# A minibinder against 5-formyltetrahydrofolate cyclo-ligase

The starting design was a helical minibinder of 79 residues that could not be placed reliably on its target, 5-formyltetrahydrofolate cyclo-ligase from Alphaproteobacteria. Every structure and outcome described here was predicted, and none rests on measurement.

Target sequence: MTDLAARKASARKTAFAARKSAFAAGQGEACDHLLAALMRFSGAPLAGYLPIRSEIDPRPAMAAHRGTVGVPVIADAGQPLTFRAWTPEAPLIPGPFGAFVPETGAEIAPRVLIVPLVAFDRRGYRLGYGGGFYDRTLERLRAAGPVTAIGFAFAAQELDTVPVEPTDQPLDLIVTETGPILPPPRDSLRDPGRG

Starting binder sequence: MKEFKKAIKEMYEIAENKELSIKEIAKELKKKIKEYEEELKEYMSSDQLETLIMLVEMLEDDGDEDALEELKFFLMIFL

The two are predicted to dock like this:
Amino acid sequence: MTDLAARKASARKTAFAARKSAFAAGQGEACDHLLAALMRFSGAPLAGYLPIRSEIDPRPAMAAHRGTVGVPVIADAGQPLTFRAWTPEAPLIPGPFGAFVPETGAEIAPRVLIVPLVAFDRRGYRLGYGGGFYDRTLERLRAAGPVTAIGFAFAAQELDTVPVEPTDQPLDLIVTETGPILPPPRDSLRDPGRG
Amino acid sequence: MKEFKKAIKEMYEIAENKELSIKEIAKELKKKIKEYEEELKEYMSSDQLETLIMLVEMLEDDGDEDALEELKFFLMIFL
Repeated sequence: MTDLAARKASARKTAFAARKSAFAAGQGEACDHLLAALMRFSGAPLAGYLPIRSEIDPRPAMAAHRGTVGVPVIADAGQPLTFRAWTPEAPLIPGPFGAFVPETGAEIAPRVLIVPLVAFDRRGYRLGYGGGFYDRTLERLRAAGPVTAIGFAFAAQELDTVPVEPTDQPLDLIVTETGPILPPPRDSLRDPGRG
Repeated sequence: MKEFKKAIKEMYEIAENKELSIKEIAKELKKKIKEYEEELKEYMSSDQLETLIMLVEMLEDDGDEDALEELKFFLMIFL
């Protein structure tokens, strides 16, 4: 299994470097583009995230969203994420895995998610951090009903092609500081191995 | 499983050791990965093990604080 795993690791290393450089330059109008993409979900429960280090920061768009907003909480290794209600004023505490979480808040079931990522391609595939949390989460949510997954990233995190597995869950939309990227509809995606 | 959990705990403790530079942390983590190689292969997927190795290499090559935070998060998944 060295071929696929090695290709994913190499792609992640390249994308981490690109993200760090883009972060230093700032995120420009990224949240304006994200908020525009979220307008059709006004009133719907939204899952955002609290950015770590050089991740692009969605919080201005999360704060402006009309509807409940939640942020990820890791329940257990190997499990889908849960989402705890968040507001811009909510006190944050360290969670069990070192990530900050709101001190209190109800669990929410998102209709639309802002998904952090390390790398993406124009087909809507992404590389995460290797934990599989968002793939398991999207699989569970999509089995229960329609949800929309919006990748949020710096444009520099784009690759020509992301190495993929059959179980990878594609994004419905990608938003960067340069604007939205609309992948093909999931039903129209070809075999990932075809050009 | 008991030796796998021990390996993860030891690596996490190394990553949190404020007495070590980031590059020293990477050096110690490489030793631990080699020490527990069979246990790690048994309980980690190939993708997970390659991700662990990649994160440690980024610490060693670049002294990258972002990679250190990512490594700590990754290890906590298995604790």

Each mutant was made by substitution in the running best, initially the starting binder, and compared with it.

## 1. I77K

Binder Ile77, in helix 4, had no assignable partner. I77K was predicted to weaken binding and was dropped. The mutant also lacked a dependable placement, so no contact explained the loss.

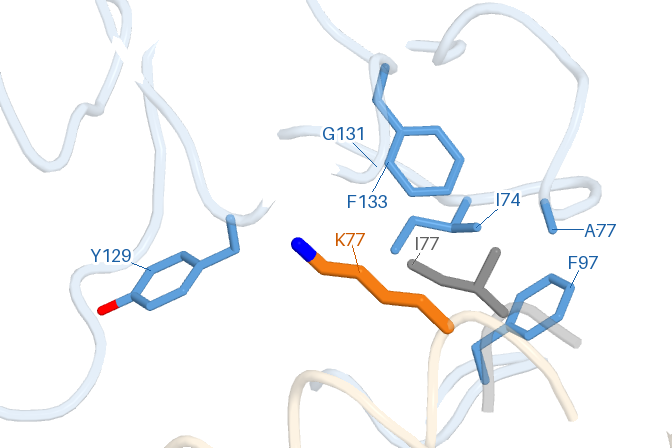
I77K, with the old side chain in gray, the new in orange, and target residues including Ala77, Phe97 and Phe133 in blue. Only one of the repeated predictions is pictured each time, with dashes for its possible hydrogen bonds; a bond that most other predictions lack is treated as absent in the text.

## 2. M58Y

Tyrosine replaced the binder's flexible Met58 in helix 3, whose contacts were undefined. The model indicated impaired binding, and methionine stayed. With the orientation still uncertain, the cause remained open.

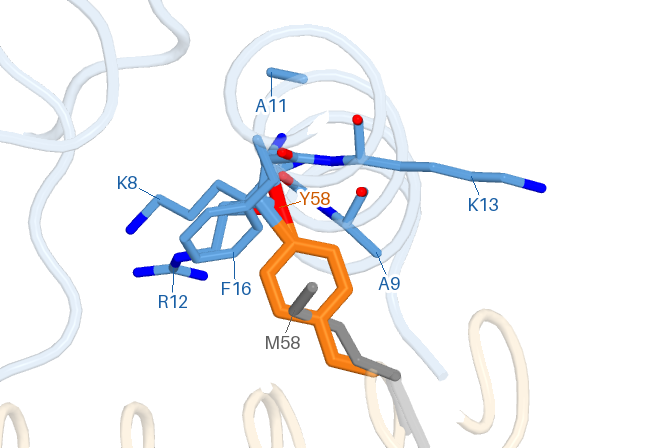
M58Y near target Arg12, Lys13 and Phe16, with the old binder laid onto the new pose.

## 3. S46F/T51E/M54V

Binder Ser46, Thr51 and Met54 lay in helix 3, without established partners. What S46F/T51E/M54V produced was weaker predicted binding. No credible interface emerged to explain it, and the set was discarded.

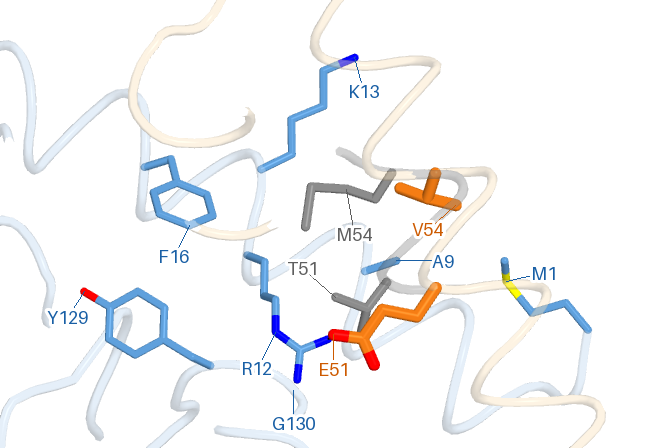
M54V and T51E near target Ala9, Arg12, Lys13 and Phe16.

## 4. F74W

This substitution enlarged binder Phe74 in helix 4, whose contacts were likewise unknown. According to the prediction, the mutant bound about as well as the running best. Its placement remained unresolved, and phenylalanine was retained.

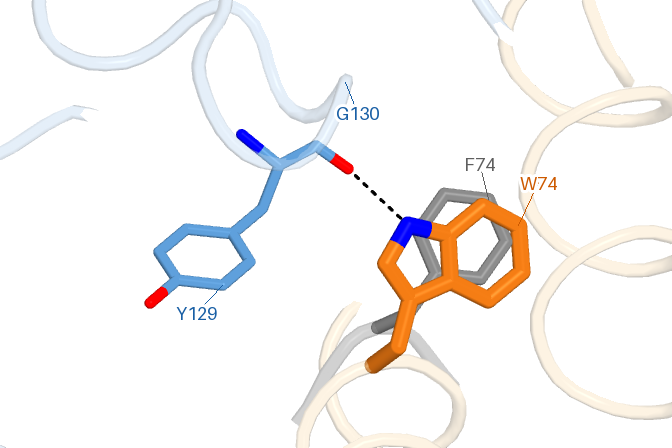
F74W beside target Tyr129 and Gly130.

## 5. T51V/L55Y/D66E

Binder Thr51 and Leu55 in helix 3, and Asp66 in helix 4, had no defined contacts. The mutant was expected to bind more tightly and became the running best.

The binder now adopted a definite position. Its Val51 rested against target Arg12, and its Tyr55 against target Phe16. Binder Glu66 formed a salt bridge with the target's Arg19, lay against Arg53 and hydrogen-bonded to Ser54, including its backbone. Added nonpolar surface and glutamate's longer reach may both have helped, but their effects could not be separated.

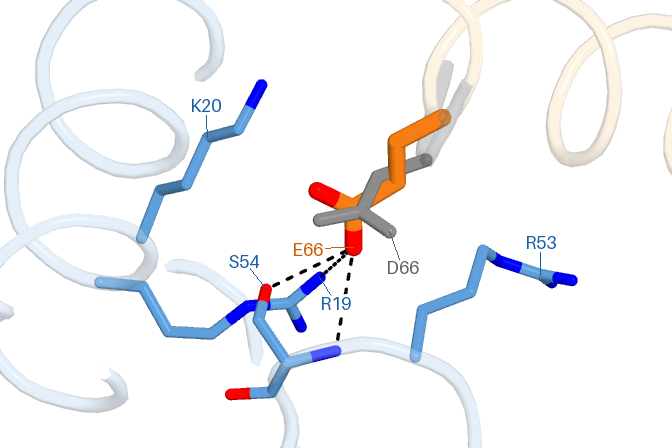
D66E among target Arg19, Lys20, Arg53 and Ser54.

## 6. E50D/D61N/E69Q

Binder Glu50 had touched target Met1, Ala5 and Ala6. The binder's Asp61 had formed a salt bridge with target Lys13, and its Glu69 had met target Arg53. In modelled binding, the mutant greatly underperformed the running best and was rejected. The defined orientation vanished, perhaps because one side chain was shortened and two charges facing basic residues were removed.

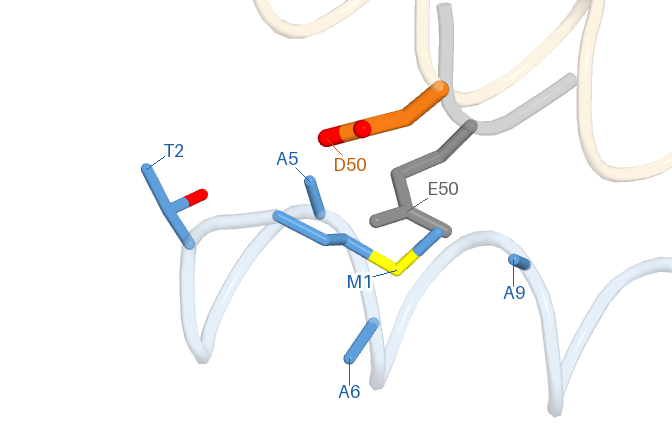
E50D near target Met1, Ala5 and Ala6.

## 7. E38K/Q48D/M76G

Binder Glu38 had no lasting target contact, while Gln48 and Met76 grazed target Gly130 and Phe97, respectively. The substitutions were predicted to strengthen binding and were carried forward.

Binder Asp48 hydrogen-bonded to the backbone of target Gly131, and binder Phe74 settled against target Gly130. The binder's Lys38 remained unengaged and its Gly76 marginal. A glycine-rich loop offers accessible backbone amides to a carboxylate, a plausible explanation, although Q48D was not tested alone.

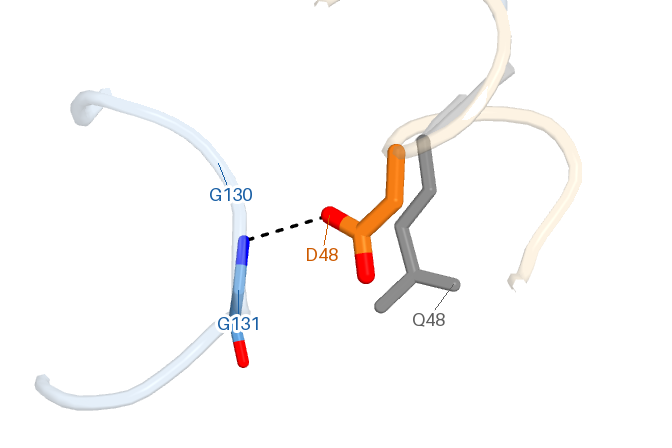
Q48D beside target Gly130 and Gly131.

## 8. E66K/E69Q/F73Y

Binder Glu66 had engaged target Arg19, Arg53 and Ser54, while binder Glu69 and Phe73 had touched target Arg53 and Ala99, respectively. The model indicated severely impaired binding, and the mutant was set aside. It could no longer be positioned with confidence. Repulsion between the new lysine and the target's arginines was a likely contributor, though the accompanying substitutions may have mattered.

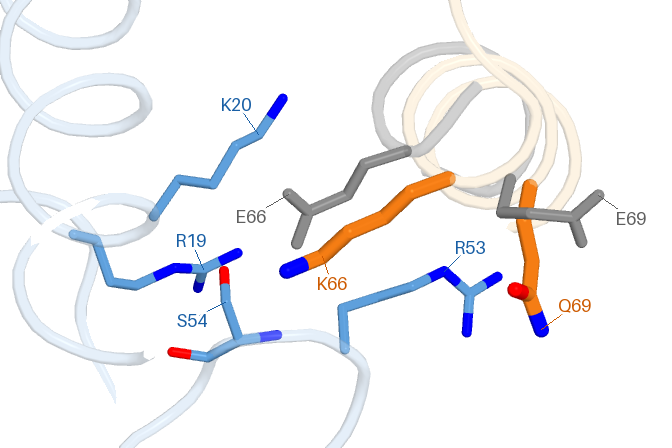
E66K and E69Q near target Arg19, Lys20, Arg53 and Ser54, with the mutant laid onto the earlier design's pose.

## 9. D47W

Binder Asp47, in helix 3, had formed a salt bridge with target Arg12. D47W produced far weaker predicted binding and was not kept. No reliable arrangement survived, probably because tryptophan removed the charge pair while adding considerable bulk.

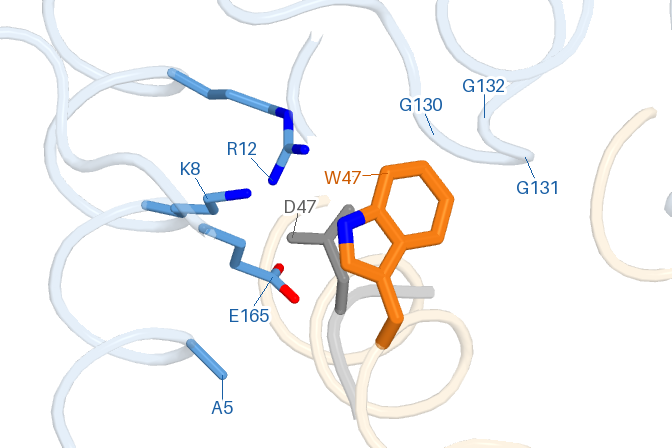
D47W near target Lys8, Arg12 and Glu165.

## 10. E70L

Binder Glu70, in helix 4, had lain against target Phe16 and Arg53 and formed a salt bridge with target Arg19. According to the prediction, E70L bound better than the running best, which it replaced.

Leucine contacted target Phe16 and Tyr129. Elsewhere, binder Glu57 gained a salt bridge with target Lys13, and binder Phe73 reached target Ile74. The aromatic surroundings apparently suited a hydrocarbon better than a carboxylate, which is costly to strip of water even when paired.

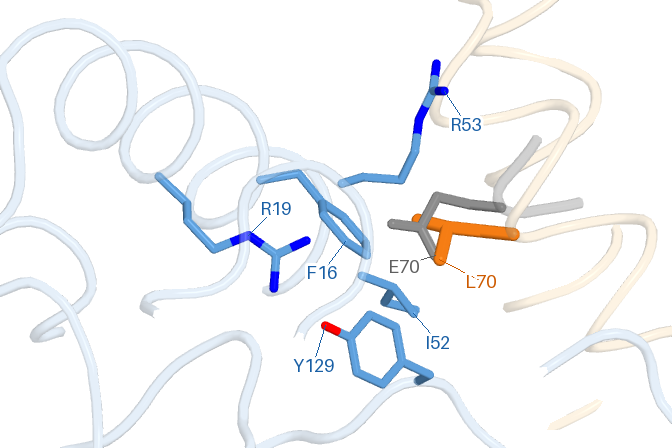
E70L among target Phe16, Arg19, Arg53 and Tyr129.

## 11. M58Q

Binder Met58 had rested on target Lys13 and Phe16. M58Q was expected to bind much less tightly, so methionine stayed. Glutamine only brushed those residues. Although similar in length, its polar amide presumably could not replace a thioether against an aromatic ring and lysine's aliphatic stem.

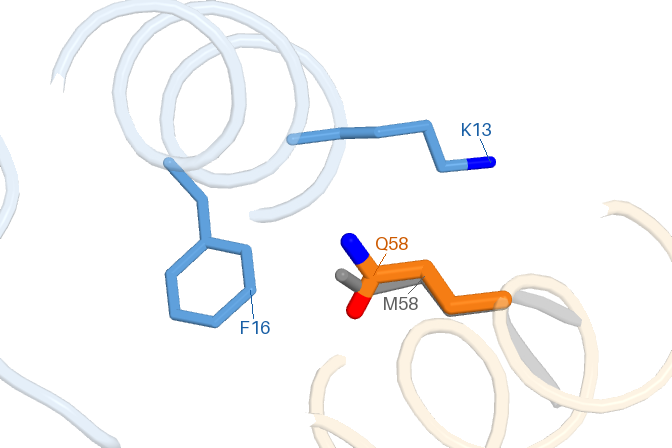
M58Q beside target Lys13 and Phe16.

## 12. M58L/E65M/E69Q

Binder Met58 had covered target Lys13 and Phe16, while binder Glu65 and Glu69 had touched target Arg53, the former only faintly. The mutant's computed binding fell short of the running best, and it was dropped.

Binder Leu58 kept only target Lys13, and binder Met65 found no steady partner. The binder's Gln69 stayed against target Arg53 and hydrogen-bonded to it, but its Glu66 lost the bond to the backbone of target Ser54. That loss, or the missing aromatic contact, could have been responsible.

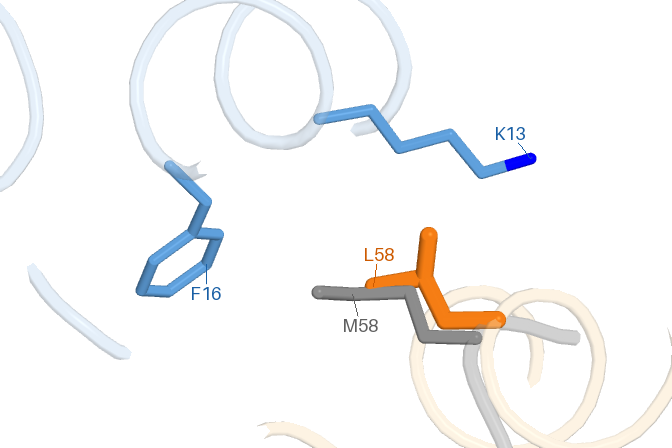
M58L beside target Lys13 and Phe16.

## 13. E50M/V51L/L70F

Binder Glu50 had contacted target Ala5 and Ala6, binder Val51 had met target Arg12, and binder Leu70 had adjoined target Phe16 and Tyr129. The substitutions were predicted to weaken binding and were rejected.

Those contacts persisted, and binder Met50 and Phe70 added target Met1 and Ile52, respectively. However, binder Glu57 lost its salt bridge to target Lys13. The extra bulk may have shifted the helices from their preferred fit.

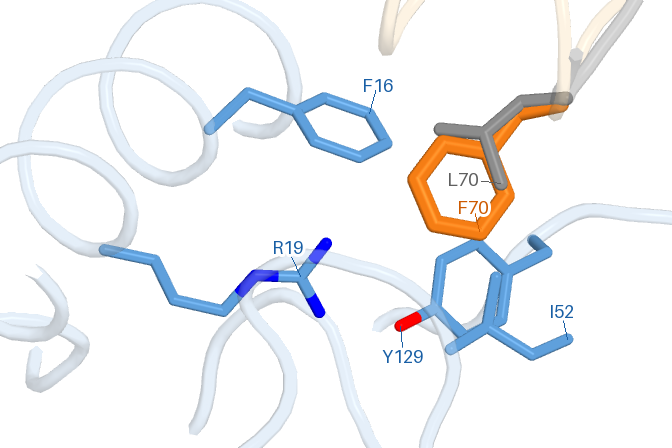
L70F among target Phe16, Arg19, Ile52 and Tyr129.

## 14. D47N

Binder Asp47 had paired with target Arg12 while lying near the like charge of target Glu165. The model indicated impaired binding for D47N, and aspartate was retained. Asparagine touched target Ala5 and hydrogen-bonded to Glu165, but the salt bridge was gone. Together with D47W, this suggested that the charge was worth more than relief of the nearby repulsion.

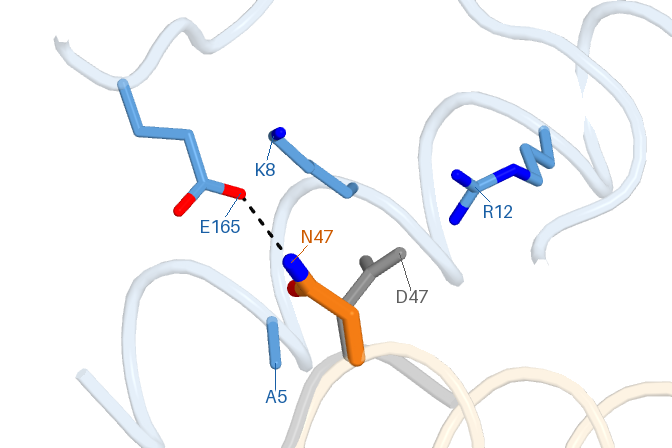
D47N near target Ala5, Arg12 and Glu165.

## 15. I77R

Binder Ile77 had nestled against target Ala77 and Phe133. What I77R produced was weaker predicted binding, so isoleucine stayed. Arginine kept the contact with target Phe133 and hydrogen-bonded to the backbone of target Gly130, but lost target Ala77. The site apparently preferred a nonpolar side chain, consistent with I77K.

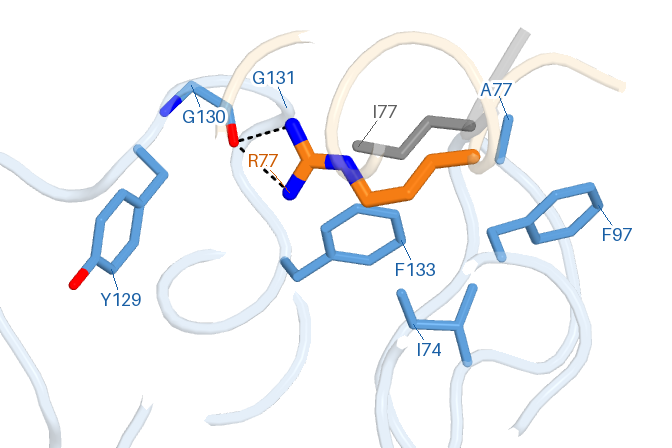
I77R near target Ala77, Gly130 and Phe133.

## 16. M54E/E69A/L70Y

Binder Met54 had spanned target Ala9, Arg12, Lys13 and Phe16. The binder's Glu69 had touched target Arg53, and its Leu70 target Phe16 and Tyr129. According to the prediction, the mutant bound worse than the running best, and it was discarded.

Binder Glu54 formed a salt bridge with target Arg12 but left Lys13 and Phe16. Binder Ala69 and Tyr70 preserved the earlier contacts, the tyrosine adding target Ile52 and a hydrogen bond to target Arg19. Meanwhile, binder Asp47, Asp48 and Glu50 lost their respective links to target Arg12, Gly131 and Ala6. The new glutamate may have competed for Arg12, although no substitution was isolated.

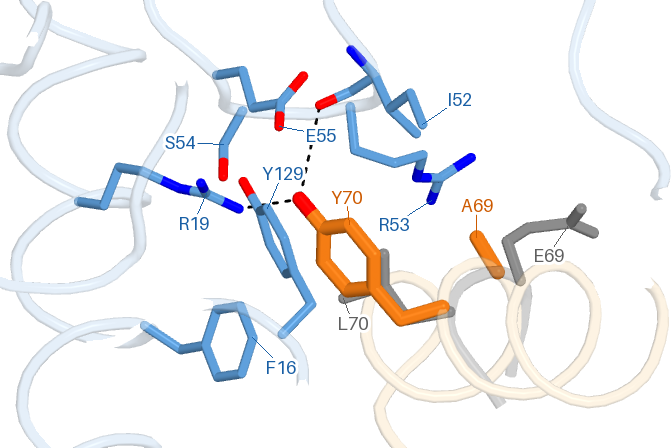
L70Y and E69A near target Phe16, Arg19, Ile52, Arg53 and Tyr129.

## 17. A7G/E13K/F73K

Binder Ala7 and Glu13, in helix 1, had no persistent target contacts, whereas binder Phe73 had lain against target Ile74, Phe97 and Ala99. The mutant was expected to bind more tightly and became the running best.

Binder Lys73 met target Ile52 and hydrogen-bonded to the backbone of target Gly98, while the helix 1 positions stayed unengaged. Replacing the ring may have eased the fit, but indirect effects from helix 1 could not be excluded.

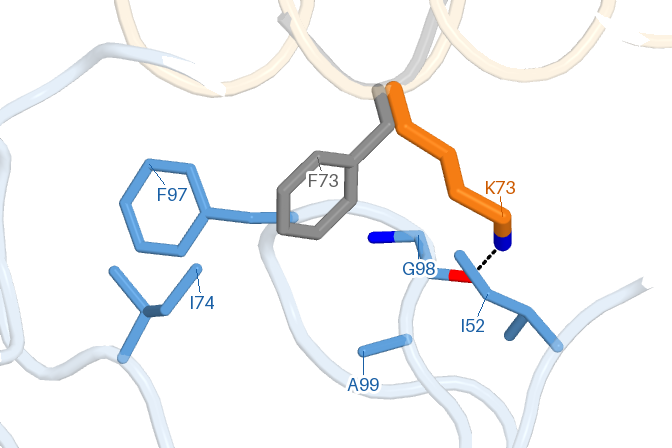
F73K among target Ile52, Ile74, Phe97, Gly98 and Ala99.

## 18. K73I

Binder Lys73 had engaged target Ile52 and the backbone of target Gly98. In predicted binding, K73I outperformed the running best and was kept. Isoleucine merely skimmed target Ile52 and Phe97, so the contacts did not explain the gain. Removing a positive charge near a basic surface was one possibility.

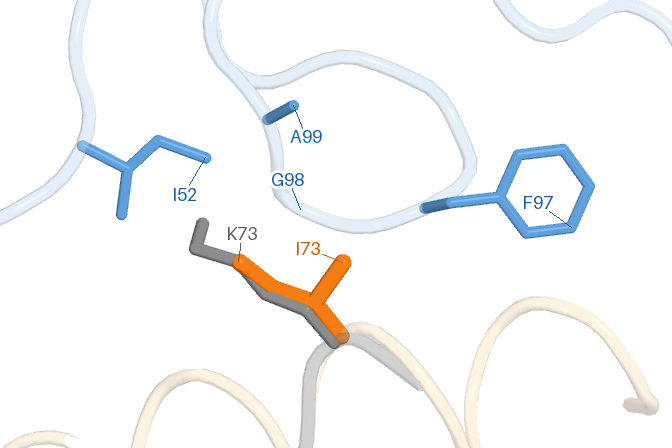
K73I near target Ile52, Phe97 and Gly98.

## The final design and the target's preferences

The best design overall carried A7G/E13K/E38K/Q48D/T51V/L55Y/D66E/E70L/F73I/M76G. It was predicted to bind far better than the starting design, through a confidently modelled interface built mainly from helices 3 and 4.

Final binder sequence: MKEFKKGIKEMYKIAENKELSIKEIAKELKKKIKEYEKELKEYMSSDDLEVLIMYVEMLEDDGDEEALELLKIFLGIFL

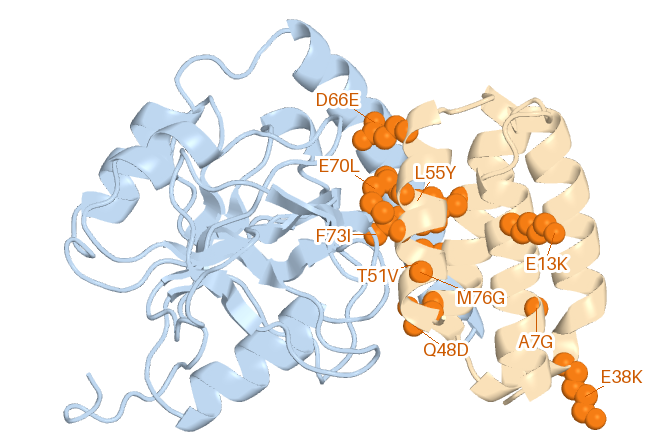
The final complex, with the target in pale blue, the binder in pale orange, and side chains that differ from the start as orange spheres.

The predictions favored a largely nonpolar centre around target Phe16, supplied by binder Met54, Tyr55, Met58 and Leu70, with Val51 alongside. Binder Phe74 and Ile77 extended the packing to the target's loops at Gly130 and Phe133. Single substitutions supported methionine at binder position 58, leucine at 70, and isoleucine at 73 and 77.

Around that centre, they favored acidic side chains. Binder Asp47, Glu57, Asp64, Glu66 and Glu69 paired with target Arg12, Lys13, Lys20, Arg19 and Arg53, respectively, while binder Asp48 and Glu66 also bonded to loop backbone.

The predictions argued against removing the charge at binder position 47, placing glutamine at 58, or putting a cation at 77. Less certainly, because these came in combinations, they disfavored lysine at 66, glutamate at 54 and aromatic rings at 70. A new hydrogen bond or salt bridge was often a poor trade when it disturbed existing packing or charge pairs.